Target, a self-protective colicin-like immunity protein (possibly one domain of it) from an unclassified Butyrivibrio: MEKVLGLFKELLQFFKNYGDSRITPQYKSLQGAIEYLESDALEEDKVDCIEACYRSLYPPREGLSEFYVFNKDADRMNEINSELERIKGELGRAVAAVLDQ

Starting binder, a 119-residue nanobody: QVQLQESGGGLVQSGGSLRLSCAASRNILSSFGMGWYRQAPGNQRELVASISVRGGTKYVDSVKGRFTISRDIAENTVYLQMNSLNPEDTAVYYCKGDYFGDSGYEQYWGKGTQVTVSS

Backbone model:
């Protein structure tokens, strides 16, 4: 639970730094999920929130499957998108661990 | 938008009982976590009881065994049965609904209902 919350916050900050209108739904979903996970909601509802938020990050079109950050400096572009891929990888594993419980 | 309306508050003697109701303007109880909160003068609002989407419940220690949260999904209503009331239970009681879905997190509060327990 705590690890997923931390990674949602990392991803939200990434979107604040580098996001645009292509991922506005994902940005709003992350904001809501973070607030919900920090609320008085019962644990079983928080687990459902994690699953729903994660699913919303990867819709059939657009979302994280299709998102990349363009930068005119190729080295900077690679650095930014490598950070995104790290966050996505860690998040997928953390979410899987929560849902397997 | 969802509107929540509390009812059932009032003045009751110590040892008495009250049943609070929270009616929702839409059929939301199969999708929303629901809770009762209270705020006495000079205090912060505190959770009293909550019920999850799946029907699990949680209570603050001071009300365990005396208060019961329940819901009627078909009637879009959440209840708080309050037994063995004492003056420390005096507060404004608020209903809250929480939902997380495609558009993010939504939360809704009722306007509150006064419960006053006299000695």
């Amino acid at each position: 639970m705590e690890k997923v919350l931390g990674l949602f916050k990392e991803l939200l900050q990434f979107f604040k730094n580098y996001g645009d209108s292509r991922i506005t739904p994902q940005y709003k979903s992350l904001q809501g999920a973070i607030e919900y996970l920090e609320s008085d909601a019962l644990e079983e509802d928080k687990v459902d929130c994690i699953e729903a938020c994660y699913r919303s990050l990867y819709p059939p079109r657009e979302g994280l499957s299709e998102f990349y950050v363009f930068n005119k400096d190729a080295d900077r572009m690679n650095e930014i998108n490598s950070e995104l891929e790290r966050i996505k990888g860690e998040l997928g594993r953390a979410v899987a661990a929560v849902l397997d419980q | 938008q969802v509107q929540l309306q509390e009812s059932g508050g009032g003045l009751v003697q110590s040892g008495g009982s009250l049943r609070l109701s929270c009616a929702a303007s839409r059929n939301i109880l199969s999708s929303f976590g629901m809770g009762w909160y209270r705020q006495a003068p000079g205090n912060q609002r505190e959770l009293v009881a909550s019920i999850s989407v799946r029907g699990g419940t949680k209570y603050v220690d001071s009300v365990k065994g005396r208060f019961t949260i329940s819901r009627d999904i078909a009637e879009n209503t959440v209840y708080l049965q309050m037994n063995s009331l004492n003056p420390e239970d005096t507060a404004v009681y608020y209903c809250k609904g929480d939902y997380f879905g495609d558009s993010g997190y939504e939360q809704y509060w009722g306007k509150g209902t006064q419960v006053t327990v006299s000695s």

The site combines a helical surface (target S29, G32, A33, E35, Y36, C49, A52, C53), a loop (S39 to L42) and an acidic helical stretch (E44, D45, D48). The binder's CDR3 meets the helical surface through D98, F100 and Y105. CDR2 faces L42 and the acidic stretch with S52, V53, R54 and K58, while framework Y37 and L47 meet target D40. Numbering is sequential along each chain, with no antibody scheme.

All structures and binding effects here are computed, not measured. Each mutant is compared with the parent sequence, meaning the best design up to that point.

## Mutant 1: Y105S

Y105S in CDR3 likely makes a much poorer binder than the parent sequence. The tyrosine lies against target G32, E35 and Y36, and with serine there is no reliable model of the complex. Glycine leaves a helix surface open for a flat ring, and serine is probably too small to cover it. Y105 stays.

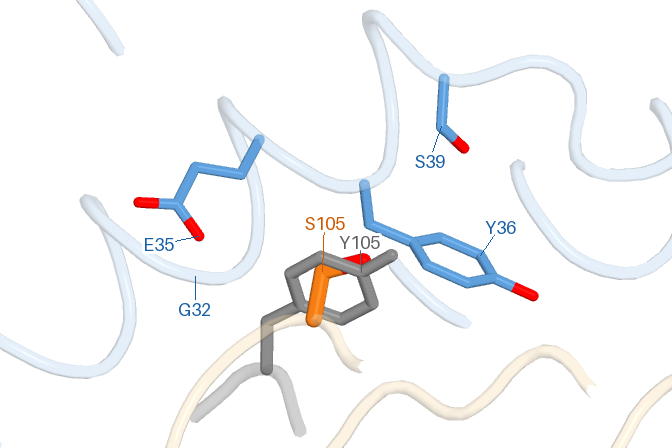
Y105S beside target G32, E35, Y36 and S39, with the old side chain gray, the new one orange and target residues blue. In every panel, a dashed line is a polar contact in that particular model; the text goes by what most predictions agree on, which may be fewer bonds.

## Mutant 2: F100Y

For the F100Y mutant, predicted affinity rises. The phenylalanine sits among target G32, A33, Y36, C49, A52 and C53, a largely nonpolar pocket. Tyrosine keeps all of that and adds hydrogen bonding to target S29, including its backbone. The pocket appears to suit a ring with a polar tip, and F100Y joins the parent sequence.

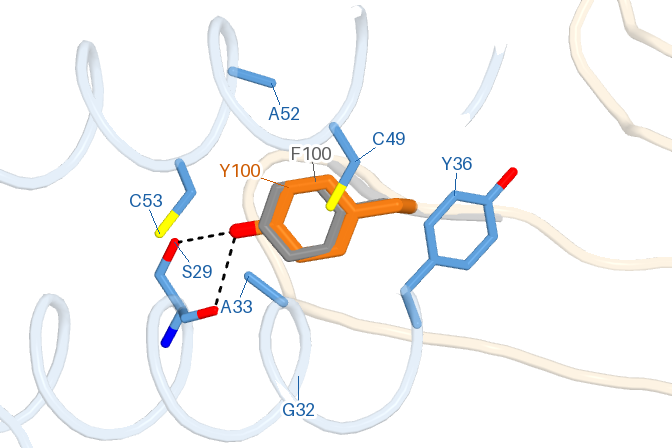
F100Y among target S29, G32, A33, Y36, C49, A52 and C53.

## Mutant 3: Y100H

With Y100H, predicted binding suffers badly. No dependable pose emerges to replace tyrosine's fit in the pocket. Histidine is aromatic too, but shorter and more polar, so it presumably fills the space less well and falls short of target S29. Y100 is kept.

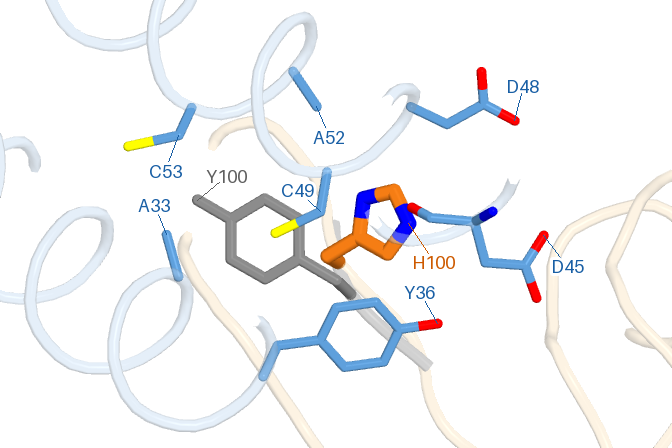
Y100H near target A33, Y36, D45, D48, C49, A52 and C53.

## Mutant 4: S52R/K58W

Carrying S52R/K58W in CDR2, the binder is expected to underperform the parent sequence by a wide margin. Binder S52 and K58 both rest on target L42, and S52 also hydrogen bonds to E44. The mutant cannot be placed with confidence. Arginine might seem suited to an acidic surface, but either bulky replacement could crowd it. Neither is kept.

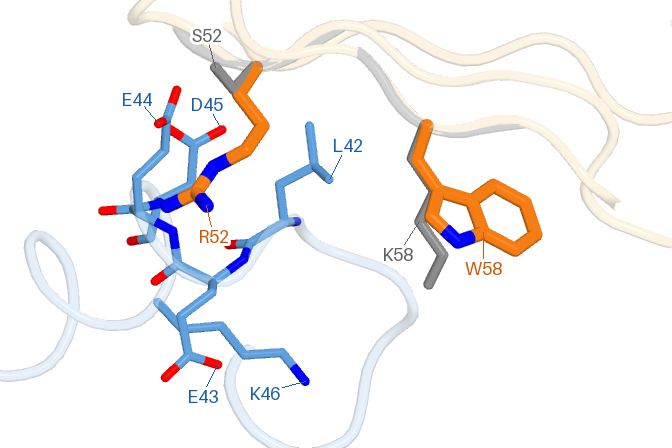
S52R/K58W laid onto the earlier design's pose, near target L42, E43, E44, D45 and K46.

## Mutant 5: Y100N/Y105S

With Y100N/Y105S applied, binding is presumably much reduced. Both CDR3 rings that cover the helical surface give way to small polar groups, and no convincing complex forms in the model. Y105S was already damaging alone, so this says little about asparagine.

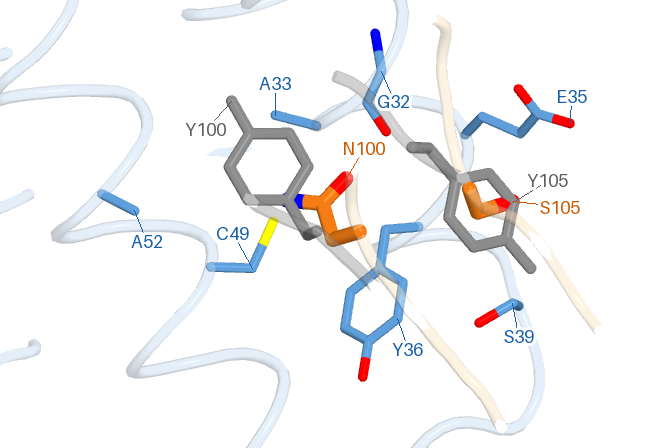
Y100N/Y105S against target G32, A33, E35, Y36, S39, C49 and A52.

## Mutant 6: V53A/Y105D

The predicted consequence of V53A/Y105D is greatly weakened binding. Binder V53 leans on target D45 and hydrogen bonds to it through the backbone, while Y105 covers G32, E35 and Y36. The mutant's pose is uncertain. Alanine could keep a backbone bond, whereas aspartate removes a ring and puts negative charge near target E35. That makes Y105D the likelier cause, though it is not isolated.

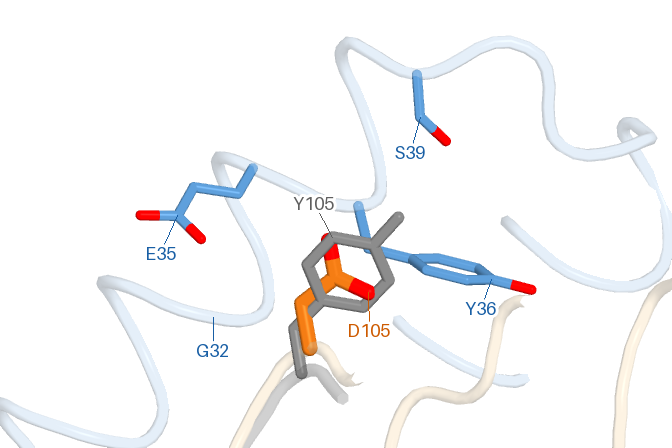
Y105D beside target G32, E35, Y36 and S39.

## Mutant 7: L29F/Y105F

L29F/Y105F likely gives a far poorer binder than the parent sequence. Binder L29, in CDR1, has no consistent target contact, and Y105F removes only a hydroxyl, yet no trustworthy pose results. The contacts do not explain this. The hydroxyl may matter, or the larger residue may disturb CDR1, so phenylalanine at 105 cannot be assumed safe.

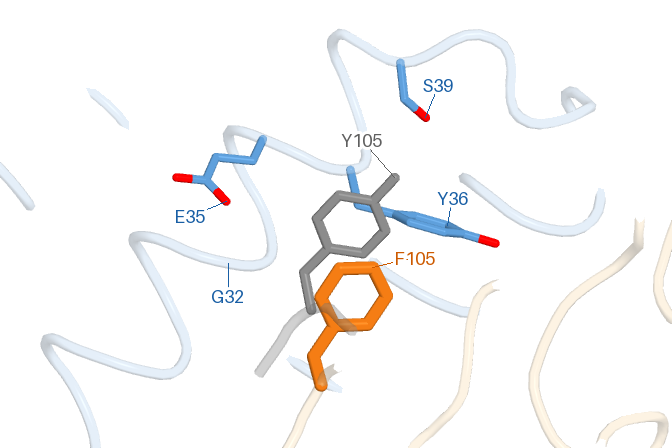
Y105F laid onto the earlier design's pose, by target G32, E35, Y36 and S39.

## Mutant 8: G56N/Y100P

For G56N/Y100P, computed affinity falls steeply. Binder G56 in CDR2 only grazes target L42 and E44, while Y100 fills the pocket, and the mutant has no well-defined placement. Proline removes the aromatic ring and constrains the CDR3 backbone, which could be enough to explain the loss. G56N's share is unknown.

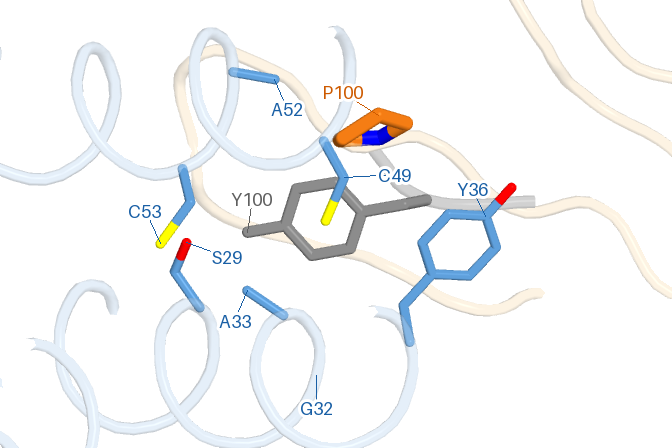
Y100P among target S29, G32, A33, Y36, C49, A52 and C53.

## Mutant 9: Y100N/Y105R

With Y100N/Y105R, modelled binding suffers. N100 touches target G32, Y36 and C49 and hydrogen bonds to the A33 backbone, but loses S29, A52 and C53. R105 lies along E35 and Y36 and bonds to the E35 backbone, leaving G32 uncovered. Binder D98 also settles against Y36.

The drop is milder than for Y100N/Y105S, which differs only at 105, so arginine's long side chain seems to replace part of the ring's coverage. The parent sequence still keeps both tyrosines.

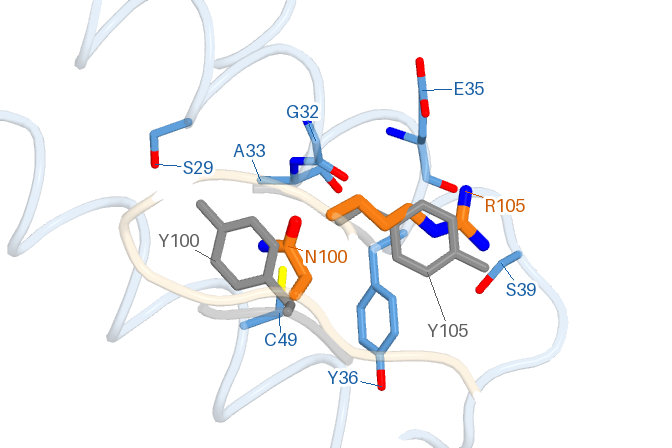
Y100N/Y105R against target S29, G32, A33, E35, Y36, S39 and C49.

## Mutant 10: G56R/Y99R

With G56R/Y99R included, the binder is predicted to outbind the parent sequence. Where glycine hardly reached the target, R56 lies against E44 and forms a salt bridge with it. In CDR3, Y99 had no stable contact and R99 merely brushes target Y36. The salt bridge is the visible explanation, but both substitutions add positive charge toward an acidic target and neither is tested alone. Both are carried forward.

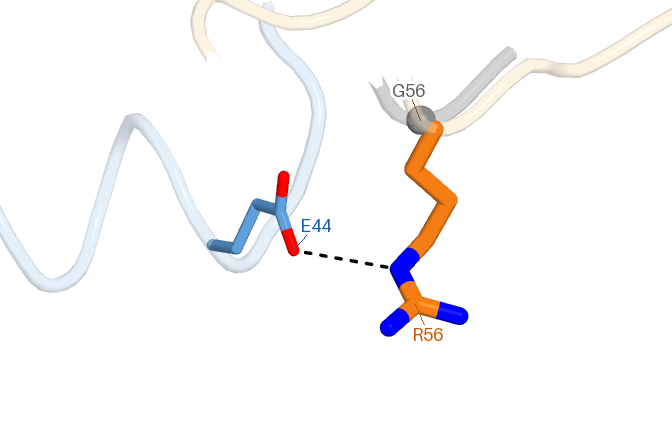
G56R next to target E44.

## Mutant 11: S52N

With S52N applied, binding is presumably maintained. Like serine, asparagine contacts target L42 and hydrogen bonds to E44, and it also touches and bonds to D45. Binder R54 gains salt bridges to E44 and D45, and L47 meets D40, but V53 loses its hold on D45. Gains and losses appear to cancel, and S52 stays.

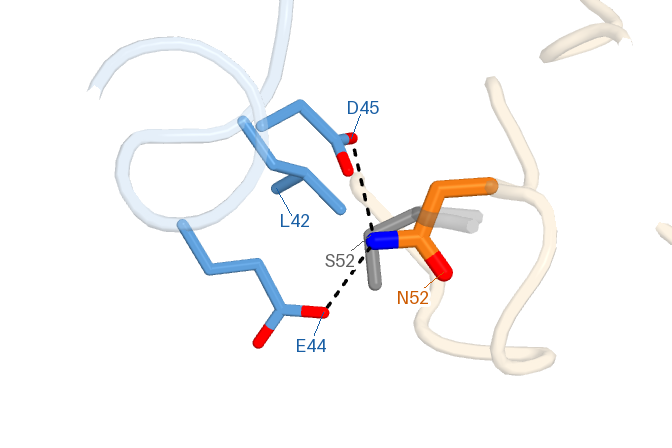
S52N with target L42, E44 and D45.

## Mutant 12: Y105N

The expected consequence of Y105N is much weaker binding. Asparagine still touches target G32 and hydrogen bonds to its backbone and to E35, but the contact with Y36 is gone. Exposed hydrogen bonds compete with water, and here they seem a poor trade for tyrosine's broad coverage.

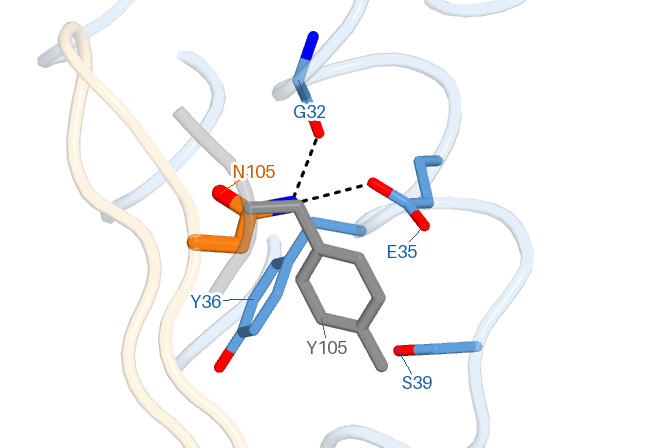
Y105N beside target G32, E35, Y36 and S39.

## Mutant 13: G104I/Y105L

G104I/Y105L is likely a much poorer binder than the parent sequence. Binder G104 skims target G32, whereas isoleucine finds no lasting contact. L105 keeps E35 and Y36 but misses G32, and binder D98 comes against Y36. Hydrophobicity alone may not replace a flat ring, although losing glycine could also distort CDR3. Neither substitution is kept.

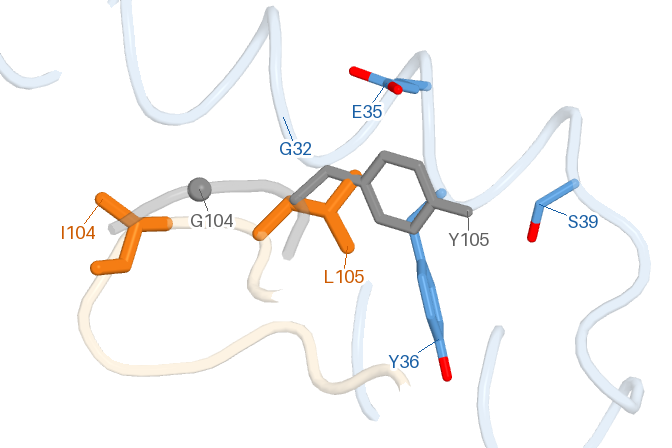
G104I/Y105L near target G32, E35, Y36 and S39.

## Mutant 14: R56H/Y100L

For R56H/Y100L, predicted affinity falls sharply. H56 still touches target E44, with a hydrogen bond in place of the salt bridge. L100 reaches only G32 and Y36, giving up S29, A33, C49, A52 and C53. The underfilled pocket is probably the larger cost, though the lost charge may contribute.

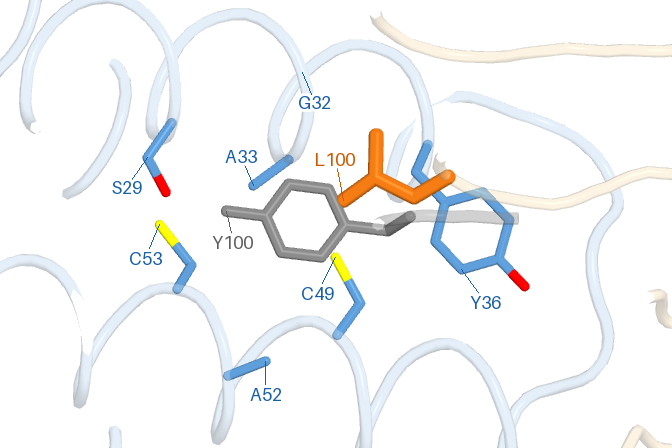
Y100L among target S29, G32, A33, Y36, C49, A52 and C53.

## Mutant 15: Y100A/Y105G

With Y100A/Y105G, computed binding suffers severely, and no credible pose remains. A methyl group cannot fill Y100's pocket, and glycine has no side chain to lay over target G32, E35 and Y36. The intact CDR2 apparently cannot hold the complex together without these rings.

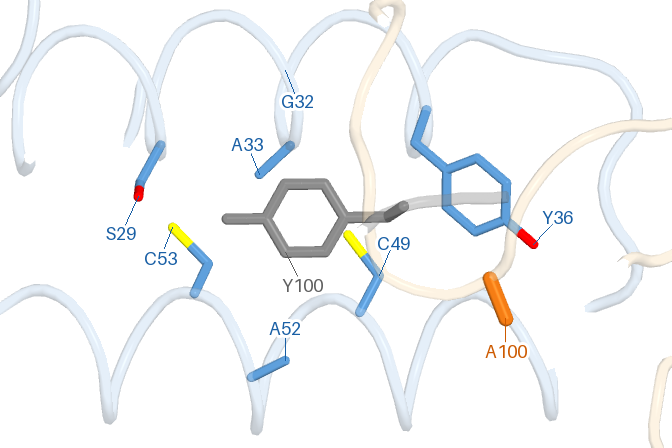
Y100A laid onto the earlier design's pose, with target S29, G32, A33, Y36, C49, A52 and C53.

## Mutant 16: G33L/V53R

As long as it carries G33L/V53R, the binder is expected to trail the parent sequence badly. Binder G33 in CDR1 just reaches target D45, the residue V53 rests on and bonds to. The mutant's position is unresolved. Both substitutions add bulk around D45, so crowding may outweigh any attraction from arginine, though either could be responsible.

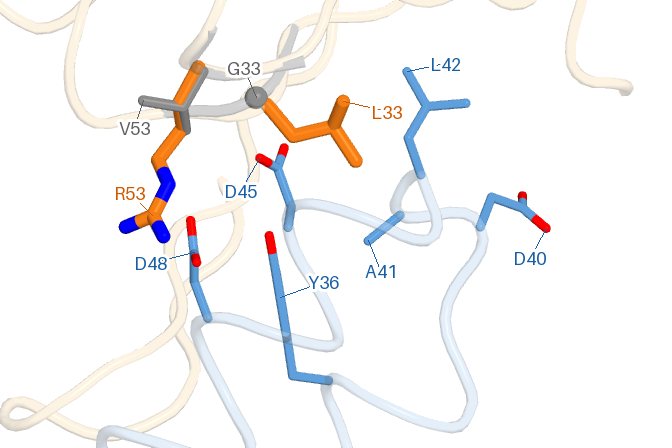
G33L/V53R laid onto the earlier design's pose, near target Y36, D40, A41, L42, D45 and D48.

## Mutant 17: S50M/D98S

With S50M/D98S applied, binding is presumably enhanced. Binder S50 in CDR2 scarcely meets target L42, whereas methionine packs against it, and binder L47 regains contact with D40. D98 in this parent only brushes target Y36 and S39, and S98 stays at the edge of Y36. Better burial of L42 and removal of a negative charge are both plausible causes, and both substitutions are kept.

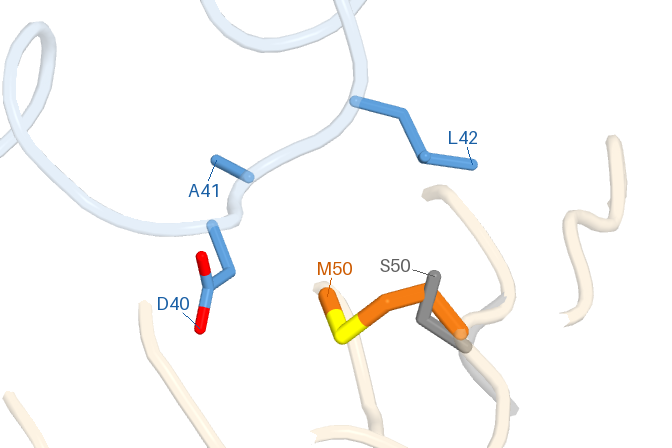
S50M beside target D40, A41 and L42.

## The final design and the site

The best design combines S50M/G56R/D98S/Y99R/F100Y. It is predicted to bind far better than the starting nanobody, with a confidently modelled interface.

Final sequence: QVQLQESGGGLVQSGGSLRLSCAASRNILSSFGMGWYRQAPGNQRELVAMISVRGRTKYVDSVKGRFTISRDIAENTVYLQMNSLNPEDTAVYYCKGSRYGDSGYEQYWGKGTQVTVSS

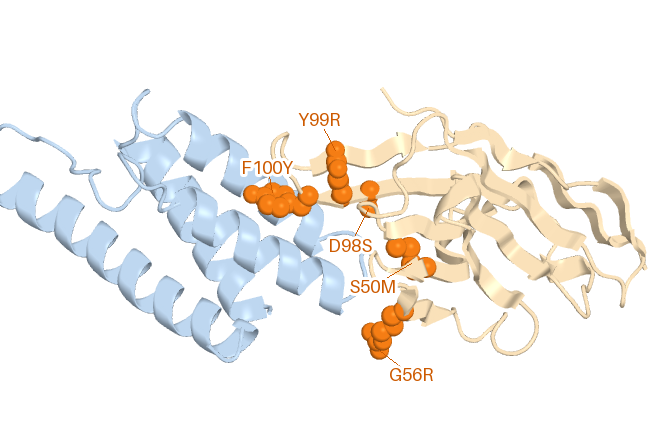
The whole final complex, with the target pale blue, the binder pale orange and side chains that differ from the start as orange spheres.

The predictions favor tyrosines at binder positions 100 and 105. Y100 fills the pocket formed by target G32, A33, Y36, C49, A52 and C53 and hydrogen bonds to S29. Y105 covers G32, E35 and Y36, and every mutant replacing it is predicted to bind less well.

Toward the acidic stretch, they favor a compact hydrogen-bonding residue at binder 52 (serine or asparagine), valine at 53, and arginines at 54 and 56. R54 pairs with target D48, while R56 rests on E44, although its salt bridge is absent from the final model. On the target loop, binder M50 and K58 cover L42, and Y37 and L47 hold D40. Less negative charge in CDR3 also accompanies the predicted gains, though its effect is never isolated.

The predictions argue against trading either tyrosine for a small, polar or aliphatic residue, even one that makes new hydrogen bonds. They also disfavor the bulky pairs at binder 52/58 and 33/53, where positive charge seems no help if the side chains lack room.